# Antibody variants against the Link domain of mouse Stabilin-1

Target, the mouse Stabilin-1 Link domain: GVFHIQATSGPYGLTFSEAKEACEGQGAVLASLPQLSAAQQLGFHVCFVGWLANGSAAHPVVTPAADCGNNRVGVVSLGVRKNLSELWDAYCYR

Starting antibody Fv, numbered sequentially along each chain: VH: QITLKESGPTLVKPTQTLTLTCTVSGFSLTEYAVNWIRQPPGKALEWLGVIFGKGQTHYNAAFMSRLTITKDNSKNQVVLTMNNMDPVDTATYYCARPPQSEKPFGFLYWGQGTLVTVSS VL: DIQMTQSPSSLSASVGDRVTITCKASQDIDEFLAWYQQKPGKAPKLLIYDASTRATGVPDRFSGSGYGTDFTFTISSLQPEDIATYFCQQYLGREYTFGQGTKLEIK

Structure prediction before any mutation:
Amino acid sequence: GVFHIQATSGPYGLTFSEAKEACEGQGAVLASLPQLSAAQQLGFHVCFVGWLANGSAAHPVVTPAADCGNNRVGVVSLGVRKNLSELWDAYCYR
Amino acid sequence: QITLKESGPTLVKPTQTLTLTCTVSGFSLTEYAVNWIRQPPGKALEWLGVIFGKGQTHYNAAFMSRLTITKDNSKNQVVLTMNNMDPVDTATYYCARPPQSEKPFGFLYWGQGTLVTVSS
Amino acid sequence: DIQMTQSPSSLSASVGDRVTITCKASQDIDEFLAWYQQKPGKAPKLLIYDASTRATGVPDRFSGSGYGTDFTFTISSLQPEDIATYFCQQYLGREYTFGQGTKLEIK
């Protein structure tokens, strides 16, 4: 299934390429948007933004709050990032 | 109600170590990062570093050789330690927290600040 | 590191005026920019984040725009309580830098 990981140095520490490597080090790959969406529909809820396989950055929200998802439900996305050197967490699939 | 409050000495001699404590209320230190920022009189703010909910730290490269941030989650305290103080380190020191944990950005909640003077 | 340069360093305006302050980043910071208000003896107050989003409770007269390196902060109609110093801050990556500030005074 889908799971969330962070850099060993703390949250928001992975470029896109480092996020791919981090998932591979866990025996996984970066999750696709459909995979994250399916996990969210099954109750997967994380307030940290992370990389997805298509180069987007997003997080899954089940319980909306002002400080998590800005009161939205679903996969809250910043879209496909122009700058792949931005630092986020990662969502992995295995 | 979310609050942060800095405490510690207001006068430190050159070469001494500064220790400041940020006491927080209204949120868990296991969930939110706490940052230290300083402002020399009449000058721009300088970010010093952060301690994350899980305890990892990241420091401004200019200060990392003499800066340590630690915390005690059960006491709601975050501690800044800065070695080898110099008169140029005279500043108001703040602790601050972002509005959300979901992405890095600006600081919504600030302590009132404490002025630390470094002089003989 | 990424330098933030504000313009102007000081500004004098009348109540009701439109006020514009700019920040320029030494390199592309996408939308990762915040604006703060700071009154004497007080901590900064966050007004705008992600270049253009108002923080909760911030009046509509405050706005921000920009992407990349050039950013603008506007007060549409200056009020007496808006006398303060205004700062920008970048948060691309893991090191944060602040502009020098713009001191706003009433004529």
């Amino acid at each position: 299934g889908v799971f969330h990981i962070q850099a060993t140095s703390g949250p928001y520490g992975l470029t896109f390429s480092e996020a791919k490597e981090a998932c591979e080090g866990q025996g996984a790959v970066l999750a696709s948007l459909p995979q994250l969406s399916a996990a969210q529909q099954l109750g997967f809820h994380v307030c940290f933004v992370g990389w997805l396989a298509n180069g987007s950055a997003a997080h899954p929200v089940v319980t909306p709050a002002a400080d998590c998802g800005n009161n939205r439900v679903g996969v809250v996305s910043l879209g496909v990032r122009k700058n792949l050197s931005e630092l986020w967490d990662a969502y992995c699939y295995r | 109600q979310i609050t942060l409050k800095e405490s510690g000495p207001t006068l430190v001699k050159p070469t001494q170590t500064l220790t400041l404590t940020c006491t927080v209320s209204g949120f868990s230190l296991t969930e939110y990062a706490v940052n230290w920022i300083r402002q020399p009189p009449g000058k721009a703010l300088e970010w010093l570093g952060v301690i994350f909910g899980k305890g990892q730290t990241h420091y401004n490269a200019a200060f990392m050789s003499r800066l340590t941030i630690t915390k005690d989650n059960s006491k709601n305290q975050v501690v800044l330690t800065m070695n080898n103080m110099d008169p140029v380190d005279t500043a108001t020191y703040y602790c601050a927290r972002p509005p959300q944990s979901e992405k890095p950005f600006g600081f919504l909640y600030w302590g009132q600040g404490t002025l630390v003077t470094v002089s003989s | 590191d990424i330098q933030m340069t504000q313009s102007p360093s000081s500004l004098s305006a009348s109540v009701g005026d439109r006020v514009t302050i700019t920040c320029k980043a030494s390199q592309d910071i996408d939308e990762f920019l915040a604006w703060y208000q700071q009154k004497p003896g007080k901590a900064p107050k966050l007004l705008i984040y992600d270049a253009s989003t108002r923080a909760t409770g911030v009046p509509d007269r405050f706005s921000g725009s920009g992407y990349g390196t050039d950013f603008t902060f506007t007060i549409s109609s200056l009020q007496p309580e808006d006398i303060a110093t205004y700062f920008c801050q970048q948060y691309l990556g893991r090191e944060y830098t602040f502009g020098q500030g713009t001191k706003l005074e009433i004529k």

All structures and outcomes here are a model's predictions, unverified by measurement.

## CDR-H3 and the surrounding loops

If the starting design is given heavy-chain Lys103Arg and light-chain Asp30Ser, it will likely bind the target far better. Heavy-chain Arg103 keeps the lysine's backbone hydrogen bond to target Tyr12 and its packing against Trp88. Light-chain Asp30 sits near the target's equally negative Glu86, whereas serine hydrogen-bonds to both Glu86 and Asn83. Relief of repulsion plausibly helps, though neither replacement is tested alone. This variant becomes the baseline.

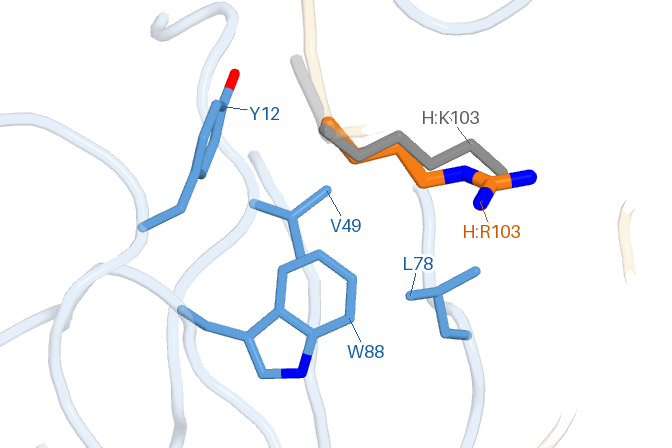
Heavy-chain Lys103Arg, with the old side chain gray, the new one orange, and target Tyr12, Val49, Leu78 and Trp88 blue. Only one of the repeated predictions is pictured each time, with dashes for its possible hydrogen bonds; the description keeps to bonds found in a majority of the models.

For predicted binding, combining heavy-chain Phe52Trp, Gln100Gly and Glu102Ser is harmful. Heavy-chain Glu102 lies against target Cys47, Val49 and His59, and the shorter serine retains backbone hydrogen bonds but gives up that packing, a possible cause. The tryptophan contacts target Pro11 but not Tyr12, while the glycine replaces a side chain that only grazes the target. The baseline stands.

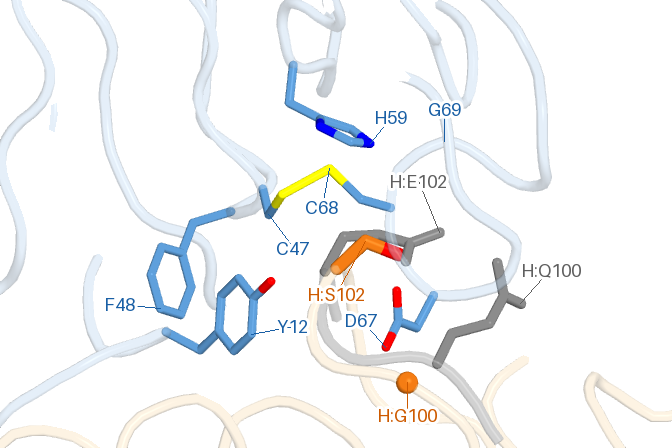
Heavy-chain Glu102Ser and Gln100Gly, with target Tyr12, Cys47, His59 and Asp67.

With heavy-chain Thr57Leu and Pro104Ile plus light-chain Ile29Gln, modelled binding goes down sharply. Neither the leucine nor the glutamine makes lasting contact with the target. Heavy-chain Ile104 reaches target Val49 and Trp88 as well as Tyr12, but heavy-chain Ser101 loses its backbone hydrogen bonds to target Tyr12 and Asp67. Proline's rigid ring may hold CDR-H3 in a useful shape. Nothing is carried forward.

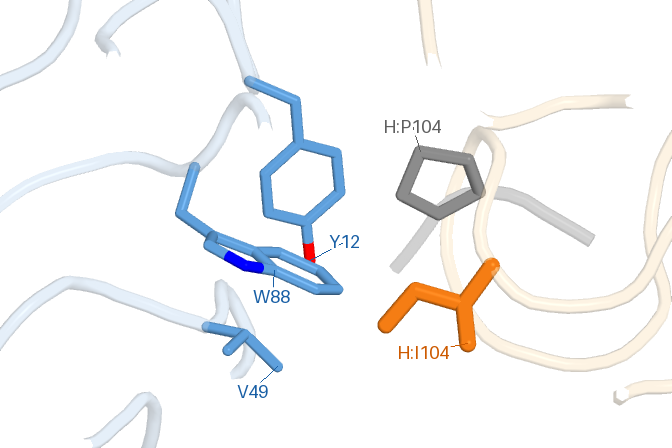
Heavy-chain Pro104Ile, with target Tyr12, Val49 and Trp88.

Re: heavy-chain Phe52Val with light-chain Arg94Trp, the variant is expected to bind much more loosely. Valine falls short of target Pro11 and Tyr12, where the phenylalanine ring rests. The tryptophan covers those residues and keeps a hydrogen bond to the Pro11 backbone, but drops the arginine's bonds to target Ser9 and Gly10. Either loss could matter, and the baseline is unchanged.

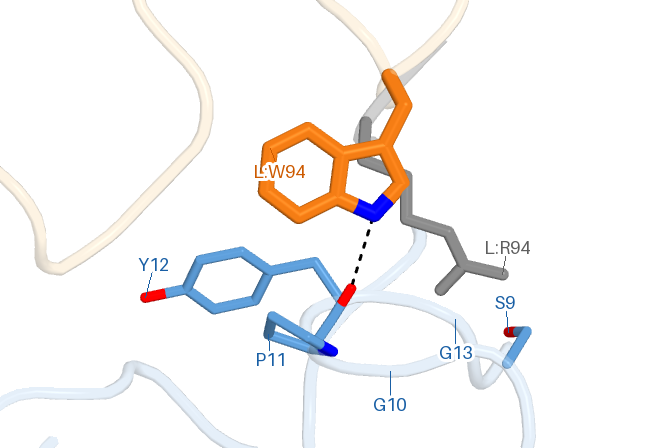
Light-chain Arg94Trp beside the target stretch from Ser9 to Gly13.

Entry for the variant with heavy-chain Glu102Ser and Arg103Lys plus light-chain Ser30His. Predicted verdict: a greatly impaired binder. The antibody shifts on the target. Heavy-chain Ser102 only brushes the surface, and heavy-chain Lys103 leaves target Tyr12 and Trp88 for Cys47, Phe48 and Asp67. The histidine meets target Leu78, abandoning the hydrogen bonds to Asn83 and Glu86. Several anchors seem to give way together, and the variant is set aside.

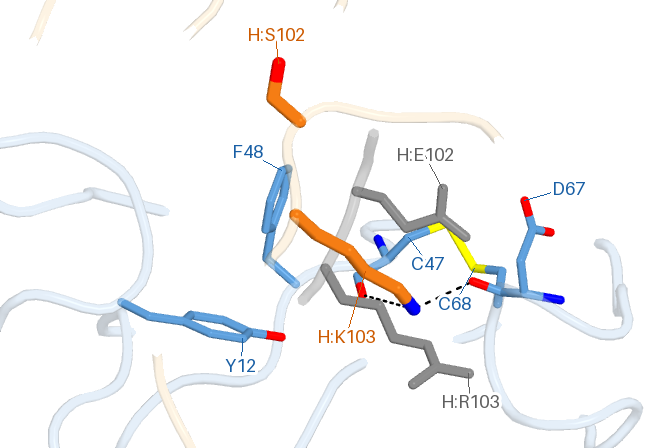
Heavy-chain Glu102Ser and Arg103Lys, with the old binder overlaid on the new pose near target Tyr12, Cys47, Phe48 and Asp67.

If the baseline is given heavy-chain Tyr32Asp and Pro104Ala, it will likely bind far worse. The tyrosine lies against target Asp67 and hydrogen-bonds to it; aspartate, shorter and of the same charge as Asp67, does neither. Alanine loses the proline's contact with target Tyr12 and may also loosen the loop. Neither replacement is kept.

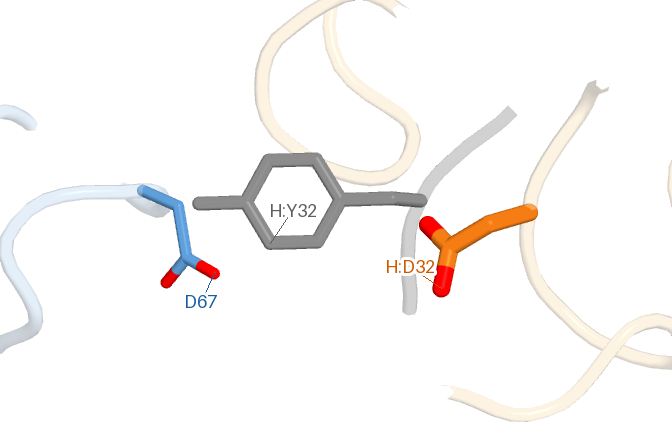
Heavy-chain Tyr32Asp, with target Asp67.

## CDR-H2 and the target's Ser9–Tyr12 loop

For computed binding, the combination of heavy-chain Phe52Trp, Gln56Tyr and Gln100Arg is slightly beneficial. Tryptophan preserves the aromatic contact with target Pro11 and Tyr12. Tyrosine gives up a hydrogen bond to target Gln6 but lies across Gly10 and Pro11, residues well suited to a flat ring. Arginine turns a glancing approach to target Asp67 and Asn70 into packing. The gain may reflect this broader coverage, and all three enter the baseline.

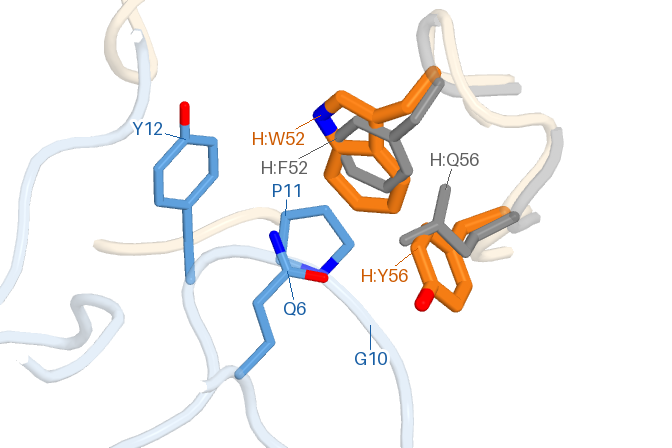
Heavy-chain Gln56Tyr and Phe52Trp, with target Gln6, Gly10, Pro11 and Tyr12.

With heavy-chain Tyr56Leu and light-chain Arg94Thr, predicted binding stays about where it is. Leucine keeps contact with target Gly10 but not Pro11. Threonine rests against target Tyr12 instead of hydrogen-bonding to Ser9, Gly10 and Pro11. New contacts elsewhere, including light-chain Tyr67 against target Lys82, may compensate. The baseline is retained.

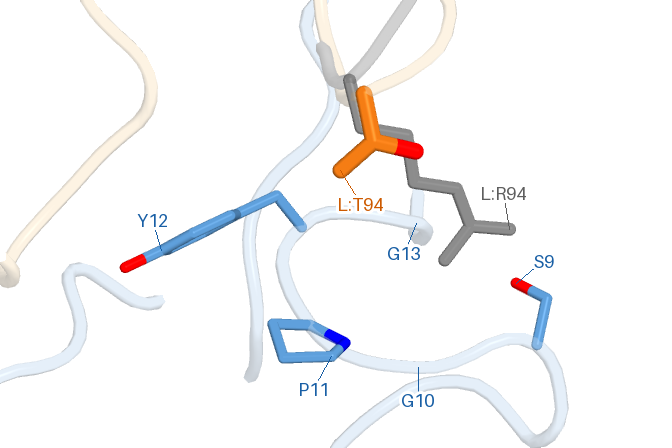
Light-chain Arg94Thr beside target Ser9 through Gly13.

## Target Asp67 and the light-chain contacts

Re: heavy-chain Ser101Arg alone, the variant is predicted to bind slightly more tightly. The backbone at this position still hydrogen-bonds to target Tyr12 and Asp67. The long, positive side chain adds a salt bridge to Asp67 and packs against both it and target Cys47, which probably accounts for the gain. Heavy-chain Arg101 joins the baseline.

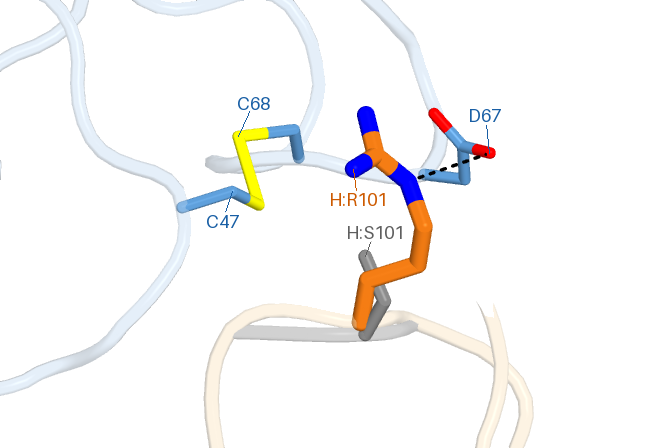
Heavy-chain Ser101Arg, with target Cys47, Asp67 and Cys68.

Entry for the variant with heavy-chain Tyr56Leu plus light-chain Ser30Thr and Arg94Ser. Modelled verdict: a much weaker binder. Threonine preserves the hydrogen bond to target Glu86 and adds packing. The leucine and the new serine, however, only skim the target's Ser9–Tyr12 loop, so weaker contact there from both chains is a plausible cause. The baseline holds.

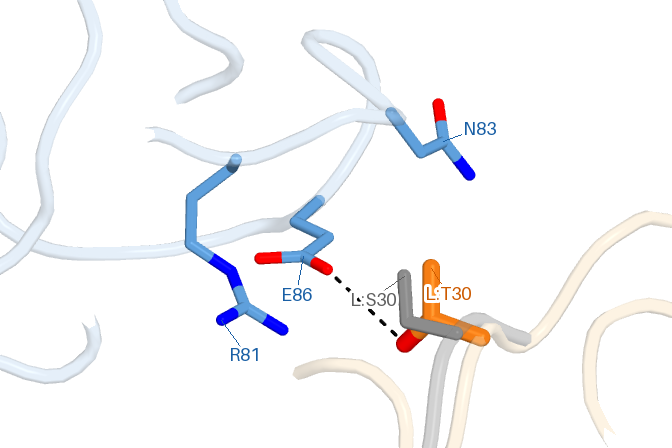
Light-chain Ser30Thr, with target Arg81, Asn83 and Glu86.

If the baseline is given heavy-chain Arg100Gln and light-chain Glu31Gln, it will likely bind much the same. Heavy-chain Gln100 stays against target Asp67, exchanging contact with Asn70 for a hydrogen bond to the Ala66 backbone. Light-chain Gln31 reduces the salt bridge with target Arg81 to a hydrogen bond, but also removes a negative charge near target Glu86. These effects may cancel. Neither replacement is adopted.

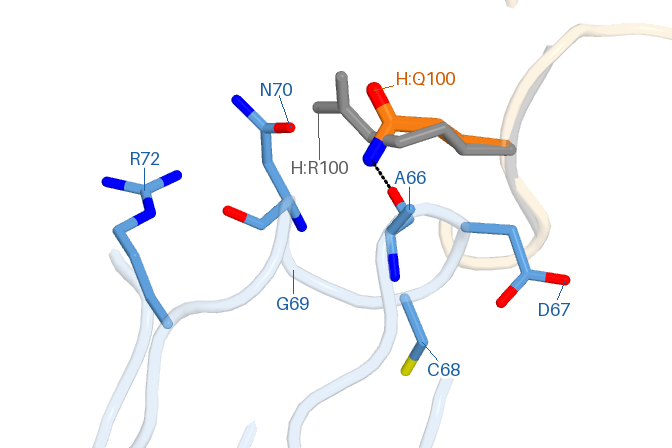
Heavy-chain Arg100Gln, with target Ala66, Asp67 and Asn70.

For expected binding, light-chain Arg94Leu on its own is harmful. Leucine packs against target Tyr12, but its side chain cannot supply the arginine's hydrogen bonds to target Ser9 and the Gly10 and Pro11 backbone. Those bonds appear useful, although the earlier threonine variant, on a different baseline, loses them without evident cost. The contacts do not fully explain the difference. Arginine stays.

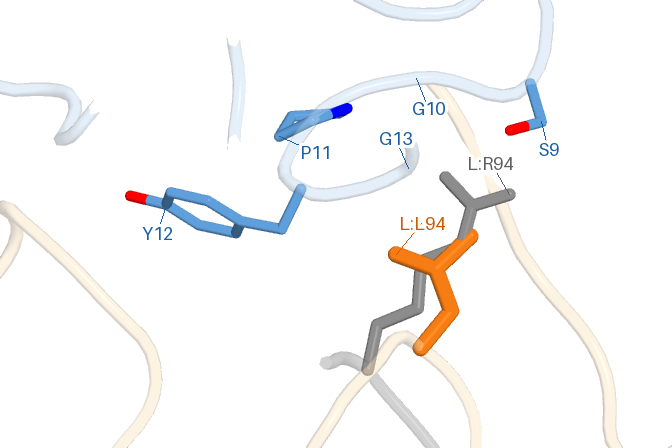
Light-chain Arg94Leu beside target Ser9 through Gly13.

With heavy-chain Tyr32His and Arg100Gly plus light-chain Gly93Asn, computed binding stays roughly level. Histidine, another polar ring, reproduces the tyrosine's hydrogen bond and packing with target Asp67. Glycine surrenders the arginine's packing, while asparagine gains contact with target Leu87 and a hydrogen bond to its backbone, perhaps an even exchange. The baseline does not change.

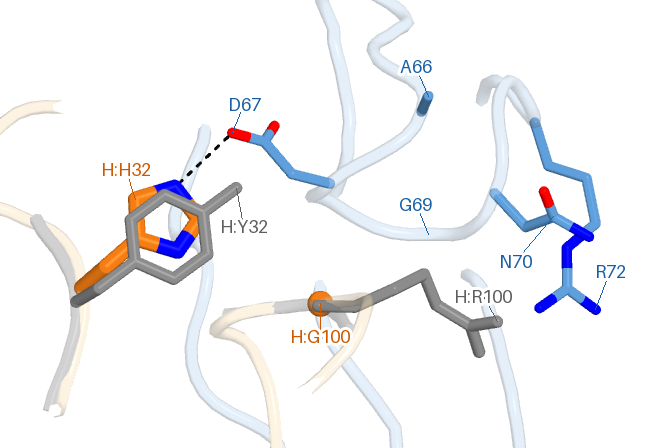
Heavy-chain Arg100Gly and Tyr32His, with target Ala66, Asp67 and Asn70.

Re: heavy-chain Arg103Phe with light-chain Ser30Gln and Arg94Val, the variant is predicted to bind far more loosely. The antibody cannot be placed reliably on the target, so its new contacts are unknown. In the baseline, heavy-chain Arg103 lies against target Val49, Leu78 and Trp88, while the two light-chain residues hydrogen-bond to separate target loops. Disturbing all these sites may be too much, and the variant is dropped.

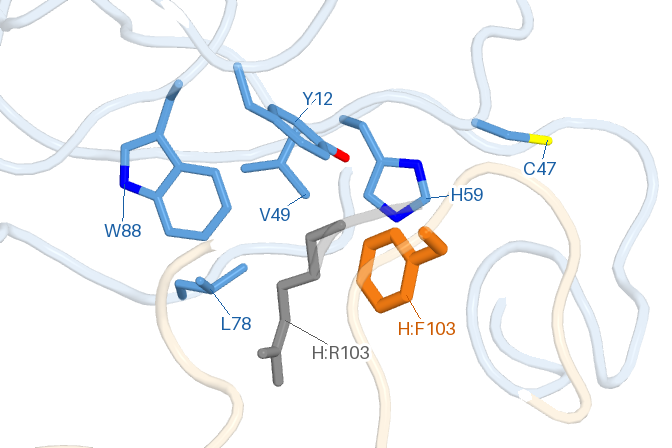
Heavy-chain Arg103Phe, with target Tyr12, Val49, Leu78 and Trp88.

## The interface as a whole

The best design overall, predicted to bind far better than the start, carries heavy-chain Phe52Trp, Gln56Tyr, Gln100Arg, Ser101Arg and Lys103Arg, with light-chain Asp30Ser.

Final design: VH: QITLKESGPTLVKPTQTLTLTCTVSGFSLTEYAVNWIRQPPGKALEWLGVIWGKGYTHYNAAFMSRLTITKDNSKNQVVLTMNNMDPVDTATYYCARPPRRERPFGFLYWGQGTLVTVSS VL: DIQMTQSPSSLSASVGDRVTITCKASQDISEFLAWYQQKPGKAPKLLIYDASTRATGVPDRFSGSGYGTDFTFTISSLQPEDIATYFCQQYLGREYTFGQGTKLEIK

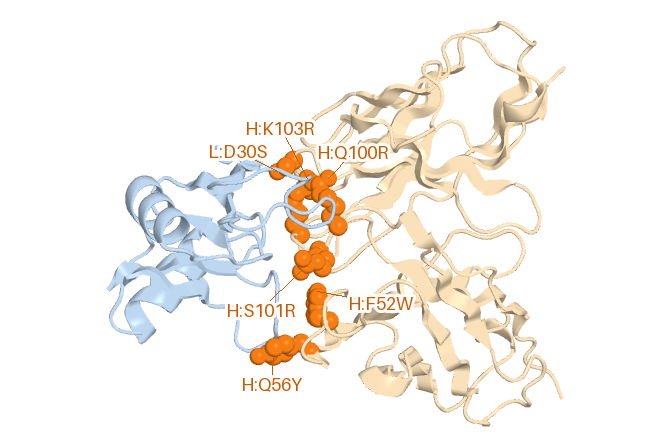
The final complex, with the target pale blue, the binder pale orange, and side chains that differ from the start as orange spheres.

The predictions favor an interface built on heavy-chain CDR-H3: Arg101 pairing with target Asp67, Glu102 reaching target Cys47, Val49 and His59, Arg103 lying against target Trp88, and Pro104 against target Tyr12. Among these, only the arginine at 101 is tested alone. They also favor heavy-chain aromatics at 52 and 56 over target Pro11, and a hydrogen-bonding ring, tyrosine or histidine, at heavy-chain 32 beside target Asp67.

On the light chain, they favor a small, neutral, polar residue at 30 facing target Glu86, and arginine at 94 to hydrogen-bond along target Ser9 to Pro11. Heavy-chain 100 and light-chain 31 and 93 appear more permissive. The predictions argue against shortening heavy-chain Glu102, replacing heavy-chain Pro104, putting aspartate at heavy-chain 32 or light-chain 30 beside the target's acids, or making light-chain 94 hydrophobic.